# Designing a minibinder against a Bacteroidota DUF4397 protein

A tyrosine in a long target loop, flanked by valines, marked the site on this DUF4397 domain-containing protein from Bacteroidota. The starting design was an 87-residue helical minibinder. All structures and binding outcomes here were computed, not measured.

Target: MKFTNISFVLVAVLSISCKKVYEVNPNVEPKPAKLSVFNACTDCGAVSFYLGTKKFLDKDIDFMTELGYQDFPTNKMELSFSTKGSTTAIAKKEITLSEQGNYTAFVAGTKANPSIMVYNDDLSKPSPKFAHIRFANFMVENKGLNLYLQGQNTPLFSQTGFAGVQTFEAITPGSNYTFVVKDASNDSLLFQLEKVSIATGRIYTLVAKGSLKGTGNQKASLALVTNK

Starting binder: GWERRLERLVRRGVRRFLAAGSPQFERKARIMRMYYLSFLVEVDNQIKGMSRREQRRFKRREFRQQYRQMRRMYRLWLRQLRRAQRQ

Here is the predicted structure of the unmutated complex.
């Protein structure tokens, strides 16, 4: 048992070292992504959000509401949603989010035909005298939409089809704005959102959701989401 | 099992560090939660294609190892919290 056997034993010892699935180092701070979730599924009711097999939070996400930005893993993962009280996923999506990126996941469609759609959010700070705004179309009907600020002849956003999420644009701050949604094909008025305040330095998403044939809270309408 | 022990450790640590009410310990709570979630995601990725018996053996080993690592980090940061509270 001389030099050769000692070398073999050292190699054998190193060979039996267990590799960790995920190393924890208290001197290294993880650089997560940020993910917000918006429930745009008109008839799903509240949904439960999962990372793989683990429910992400002890909360459910009601229709027309969001889970604001949360720290999220950047390794490859499967997102899934179920209706409240069910363990059966209604939609699943594999994703990989970039470190320090900002994202919104929409639960889209209907209970019969649901999906998860994930978008990058450019949360760059607006110029000092402006806000940022974008338009997202999750109304269940397959129509292109134009979004107007009332009193303007040119749309802020045009030809936005189902699951279309436009890039952010600058908007002048103000109070008492009315946003008007028209059918892009024939310019007919579909619905509007009145008495909207847009604050300097804030970032917003206007979400079209629901159904033109819906009733109550399922009626086609706009929701204003404050991203930042 | 080890899965439940890890979850309880993380819940306790996050709650305690958030209750400290300072930005540095709120950050530690977020870091602790992120290590836990990233680990869960990676376990799910790696068990794909394993038999149920292989999955159980793999999970038991990996959750135990993760628990030990995260308990060490938790104890380190708890000492820091207690020192900060004495000053």

Each candidate was compared with the baseline, the best design up to that point. Changed residues always belong to the binder, and the residues they contact to the target.

## Candidate 1

I31M + Y35N + L37A altered helix 2, where Ile31 lay against Glu29 and Pro30, Tyr35 against Tyr22, Val24 and Pro30, and Leu37 against Phe56 and Pro73. By the model's reckoning, the variant bound far more weakly than the baseline. Asn35 lost Pro30 and the tyrosine's backbone hydrogen bonds, and Ala37 lost Phe56, so thinner packing may have contributed.

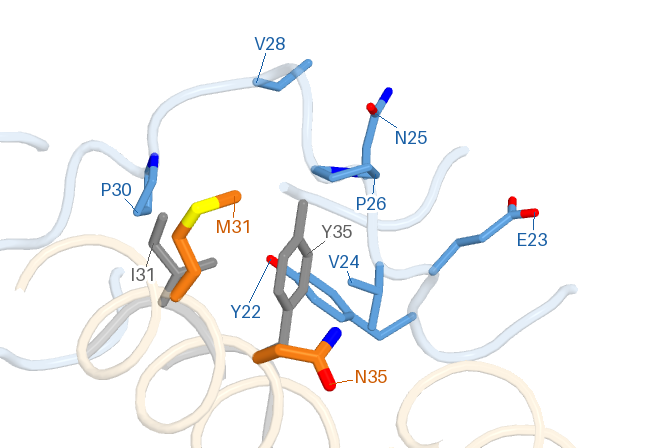
Y35N and I31M near target Tyr22, Val24 and Pro30, with old side chains gray, new ones orange and target residues blue. Here and below, any dashes link polar atoms that lie close in one sampled model; a bond that most other predictions lack is treated as absent in the text.

## Candidate 2

R27Y + R33Q replaced helix 2 arginines that formed a salt bridge with Glu29 and a hydrogen bond to the Phe56 backbone, respectively. Predicted affinity fell sharply. Tyr27 only grazed the target and Gln33 made no lasting contact, suggesting that the arginines' reach or charge mattered.

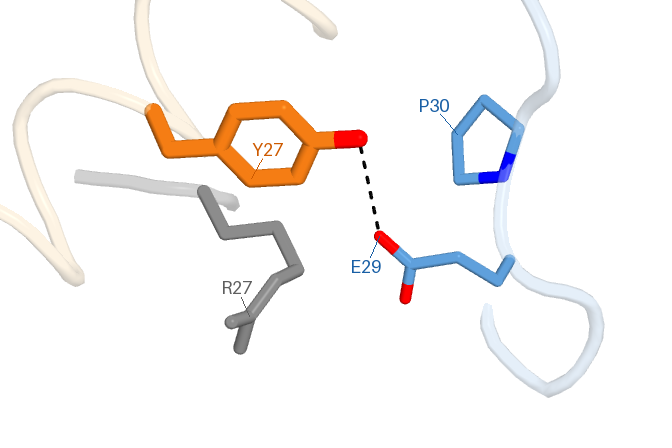
R27Y near target Glu29 and Pro30.

## Candidate 3

S38N changed a helix 2 serine that touched Tyr22 and hydrogen-bonded to Asn75 through its backbone. If tested, it was expected to beat the baseline, and it was carried forward. Asn38 gave up the Asn75 bond but gained one to Tyr22, probably because its longer amide could reach the tyrosine.

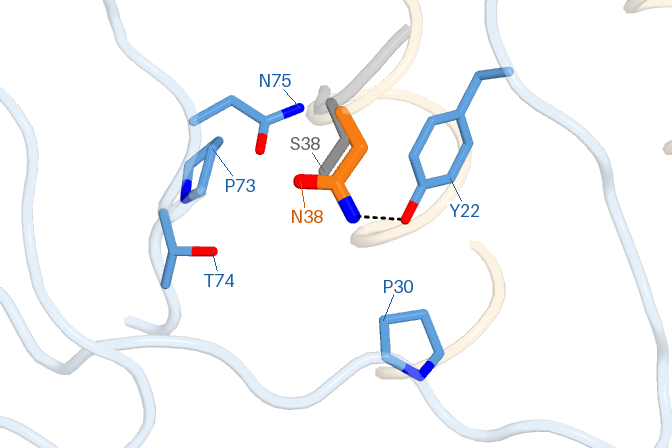
S38N near target Tyr22 and Asn75.

## Candidate 4

E7D + R11K + Y35A changed helix 1's salt bridges to Lys54 and Asp58, along with the tyrosine lying against Tyr22, Val24 and Pro30. The model rated it about as good a binder as the baseline, which stayed. Both bridges survived, and Ala35 still touched Tyr22 and Val24. A large ring at 35 appeared dispensable.

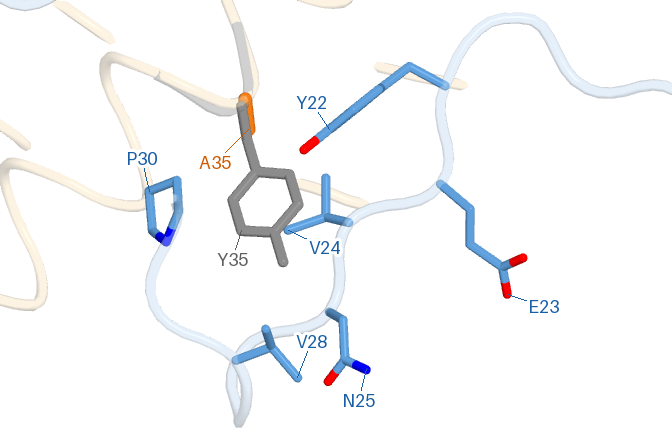
Y35A near target Tyr22, Val24 and Pro30.

## Candidate 5

N38S + E62Q reverted the asparagine bonded to Tyr22 and neutralized a helix 3 glutamate resting on Val21. Computed affinity went down. Gln62 hydrogen-bonded to the Val21 backbone, but Ser38 lost the Tyr22 bond, the likelier cause given candidate 3.

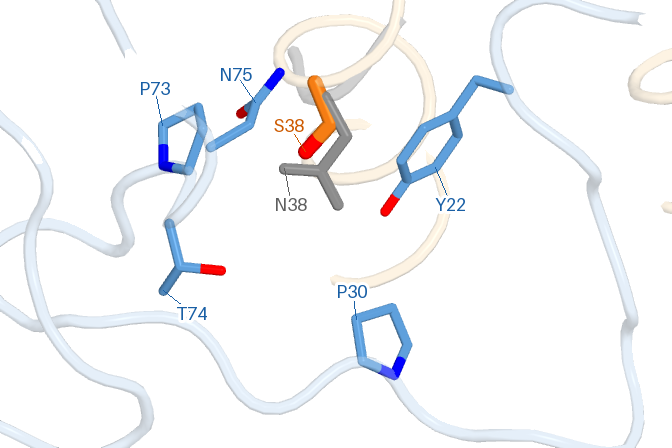
N38S near target Tyr22 and Asn75.

## Candidate 6

R27N + Q46M replaced the arginine paired with Glu29 and a helix 2 glutamine that grazed Val21. It was predicted to finish behind the baseline. Met46 packed against Val21, but this apparently did not offset the salt bridge that the short, neutral Asn27 could not make.

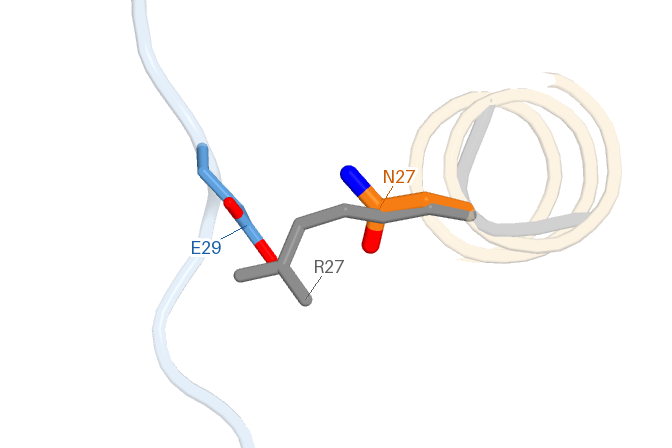
R27N near target Glu29.

## Candidate 7

M34L + Y35H + Q46A changed the methionine against Pro30, Pro32, Asp71 and Phe72, the tyrosine against Tyr22, Val24 and Pro30, and the glutamine near Val21. The model judged it a stronger binder, making it the new baseline. Leu34 traded Asp71 for Pro73, giving it wholly nonpolar partners, while His35 kept the packing and hydrogen-bonded to Tyr22. Ala46 remained peripheral. Either new contact could have helped, but neither was isolated.

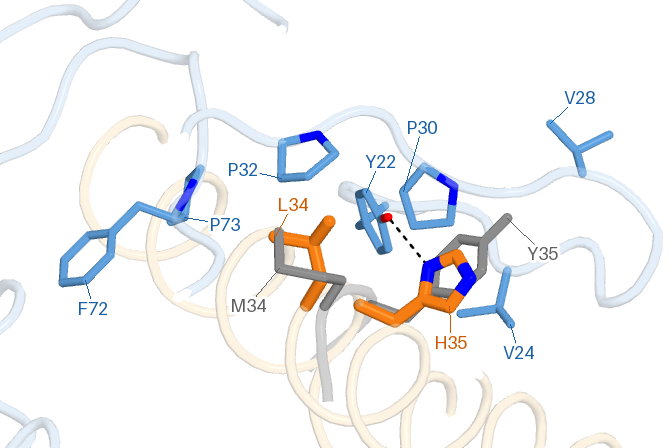
Y35H and M34L near target Tyr22, Pro30, Pro32, Phe72 and Pro73.

## Candidate 8

H35W + F39Y enlarged the histidine bonded to Tyr22 and the helix 2 phenylalanine against Val21 and Tyr22. Modelled affinity dropped steeply. Trp35 touched more of the loop but lost the hydrogen bond, and binder Gln69 lost its bond to the Tyr22 backbone. Tyr39 kept the same partners. Added bulk may have crowded the loop.

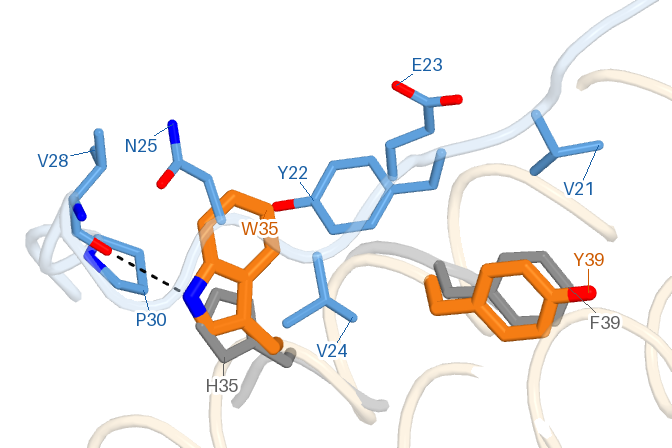
H35W and F39Y near target Val21, Tyr22, Val24 and Pro30.

## Candidate 9

F39P + F58V + Q65S replaced both phenylalanines touching Val21 and a helix 3 glutamine that brushed Lys20. In a test, it would be expected to trail the baseline. Ser65 hydrogen-bonded to Lys20, but neither Pro39 nor Val58 held Val21. Uncovering that valine probably hurt, and proline may have strained helix 2.

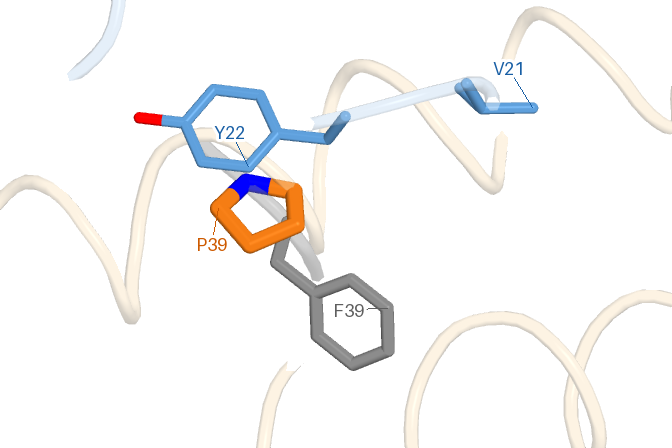
F39P near target Val21 and Tyr22.

## Candidate 10

H35P + N38M + K48Y changed both residues hydrogen-bonded to the Tyr22 side of the site and a loop lysine paired with Glu94. By the model's estimate, it was a much weaker binder. Met38 reached Pro73 and Asn75, but those hydrogen bonds and the salt bridge vanished, and the binder shifted on the target. Lost polar contacts and a mid-helix proline were both plausible causes.

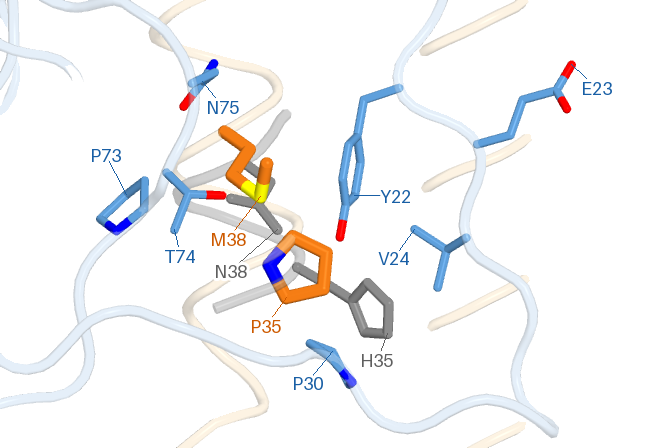
H35P and N38M near target Tyr22, Pro73 and Asn75.

## Candidate 11

R27L + Q66W replaced the arginine, now only skimming Glu29, and a helix 3 glutamine that grazed Tyr22 and Val24. Predicted affinity declined. Trp66 packed against both and hydrogen-bonded to the Tyr22 backbone, while Leu27 stayed marginal. These contacts did not explain the loss.

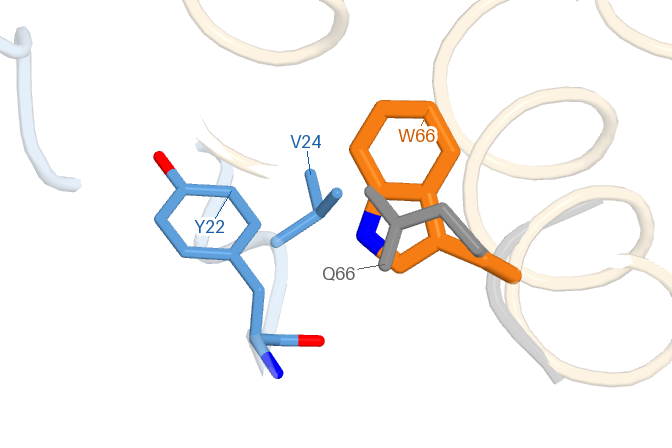
Q66W near target Tyr22 and Val24.

## Candidate 12

L37H changed the leucine lying against Leu51, Phe56 and Pro73. It was expected to come out level with the baseline and was not kept. His37 held the same partners, suggesting that a more polar ring could cover this patch equally well.

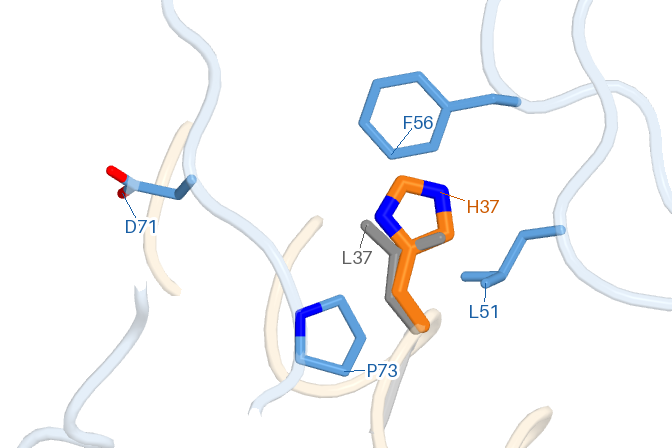
L37H near target Leu51, Phe56 and Pro73.

## Candidate 13

D44E lengthened a helix 2 aspartate that scarcely reached Gly52 and Thr53. The model considered it about as strong a binder, so the baseline stood. Glu44 touched Gly52 and hydrogen-bonded to Thr53, a gain perhaps cancelled by the cost of ordering a flexible side chain.

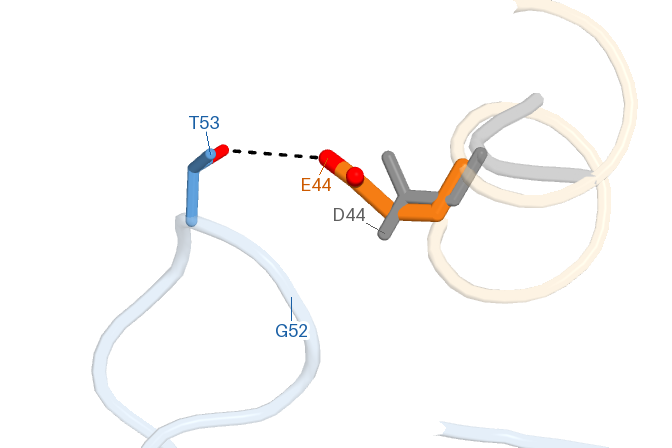
D44E near target Gly52 and Thr53.

## Candidate 14

R33N + N38D + F58Q changed the arginine bonded to the Phe56 backbone, the asparagine bonded to Tyr22 and a phenylalanine against Val21. Computed affinity fell a long way. Asp38 kept its hydrogen bond, but Asn33 lost contact and Gln58 hardly reached Val21. Those losses, or a new charge beside Tyr22, could have been responsible.

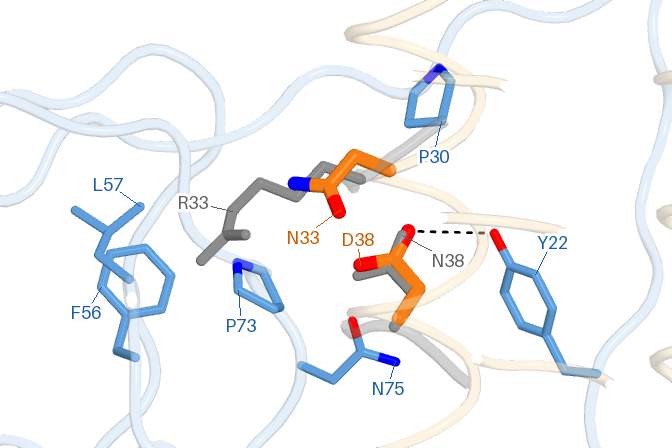
N38D and R33N near target Tyr22 and Phe56.

## Candidate 15

R27T + N38V replaced the arginine near Glu29 and the asparagine bonded to Tyr22. If tested, it was predicted to fall behind the baseline. Thr27 remained marginal, and Val38 touched Tyr22 and Pro73 but could not hydrogen-bond through its side chain. Packing seemed a poor substitute there.

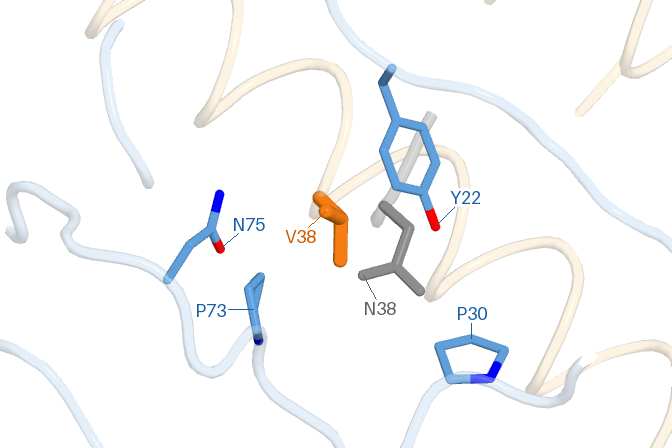
N38V near target Tyr22 and Pro73.

## Candidate 16

R30K + L34H + F39V changed a helix 2 arginine near the like-charged Lys34, the leucine among Pro30, Pro32, Phe72 and Pro73, and the phenylalanine against Val21 and Tyr22. The model made it a far weaker binder. Lys30 had no stable contact, His34 lost Phe72 and Pro73, and Val39 lost Val21. Binder Asn38 also lost its Tyr22 bond. Poorer nonpolar packing was a likely cause.

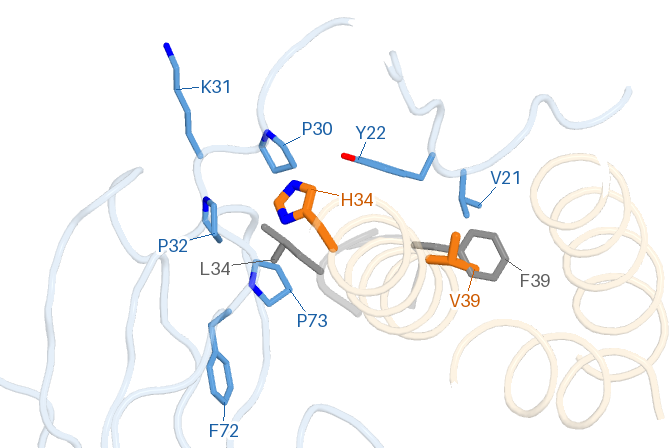
L34H and F39V near target Val21, Tyr22, Pro30 and Phe72.

## Candidate 17

E62Q + M73L altered helix 3, where Glu62 hydrogen-bonded to the Val21 backbone and Met73 touched Val24. Predicted affinity went up, and both changes were kept. Gln62 added a bond to the Lys19 backbone, plausibly because an amide can donate as well as accept, and Leu73 also reached Pro26. Their contributions were not separated.

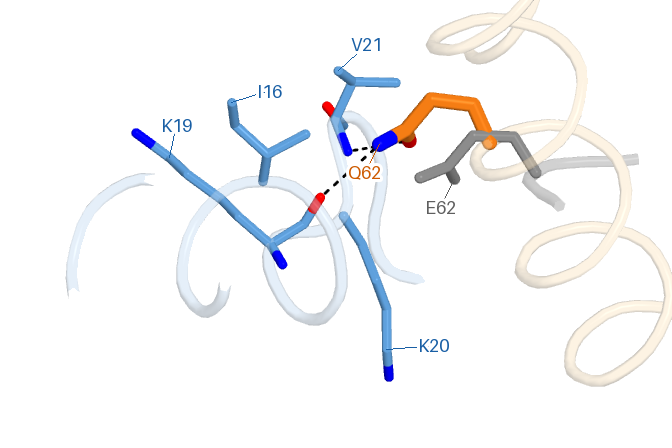
E62Q near target Lys19 and Val21.

## What the target wants

Candidate 17 was the best design, predicted to bind far better than the start, with a confidently modelled interface. It carried M34L + Y35H + S38N + Q46A + E62Q + M73L.

Final binder: GWERRLERLVRRGVRRFLAAGSPQFERKARIMRLHYLNFLVEVDNAIKGMSRREQRRFKRRQFRQQYRQMRRLYRLWLRQLRRAQRQ

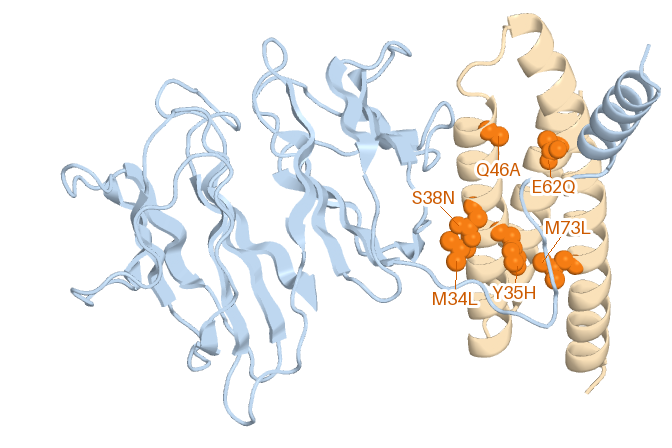
The final complex, with the target pale blue, the binder pale orange and changed side chains as orange spheres.

The predictions favored modest polar side chains around target Tyr22. Binder Asn38 was the only gain shown in isolation, and His35 joined it there, although alanine at 35 seemed tolerable.

Nonpolar contacts surrounded that center: binder Leu34 on target Pro30, Pro32, Phe72 and Pro73; Phe39 and Phe58 on Val21; and Leu73 on Val24 and Pro26. Position 37 accepted leucine or histidine. Binder Gln62 and Gln69 supplied amides to the target loop's backbone.

The predictions also favored keeping binder Arg27 near target Glu29 and Arg33 near Phe56. They disfavored proline in helix 2, tryptophan at 35, histidine at 34, nonpolar residues at 38 and smaller side chains at 39 or 58, though all of these came from combined changes. Extra contacts from positions 44, 46 and 66 brought no predicted gain in the combinations tried.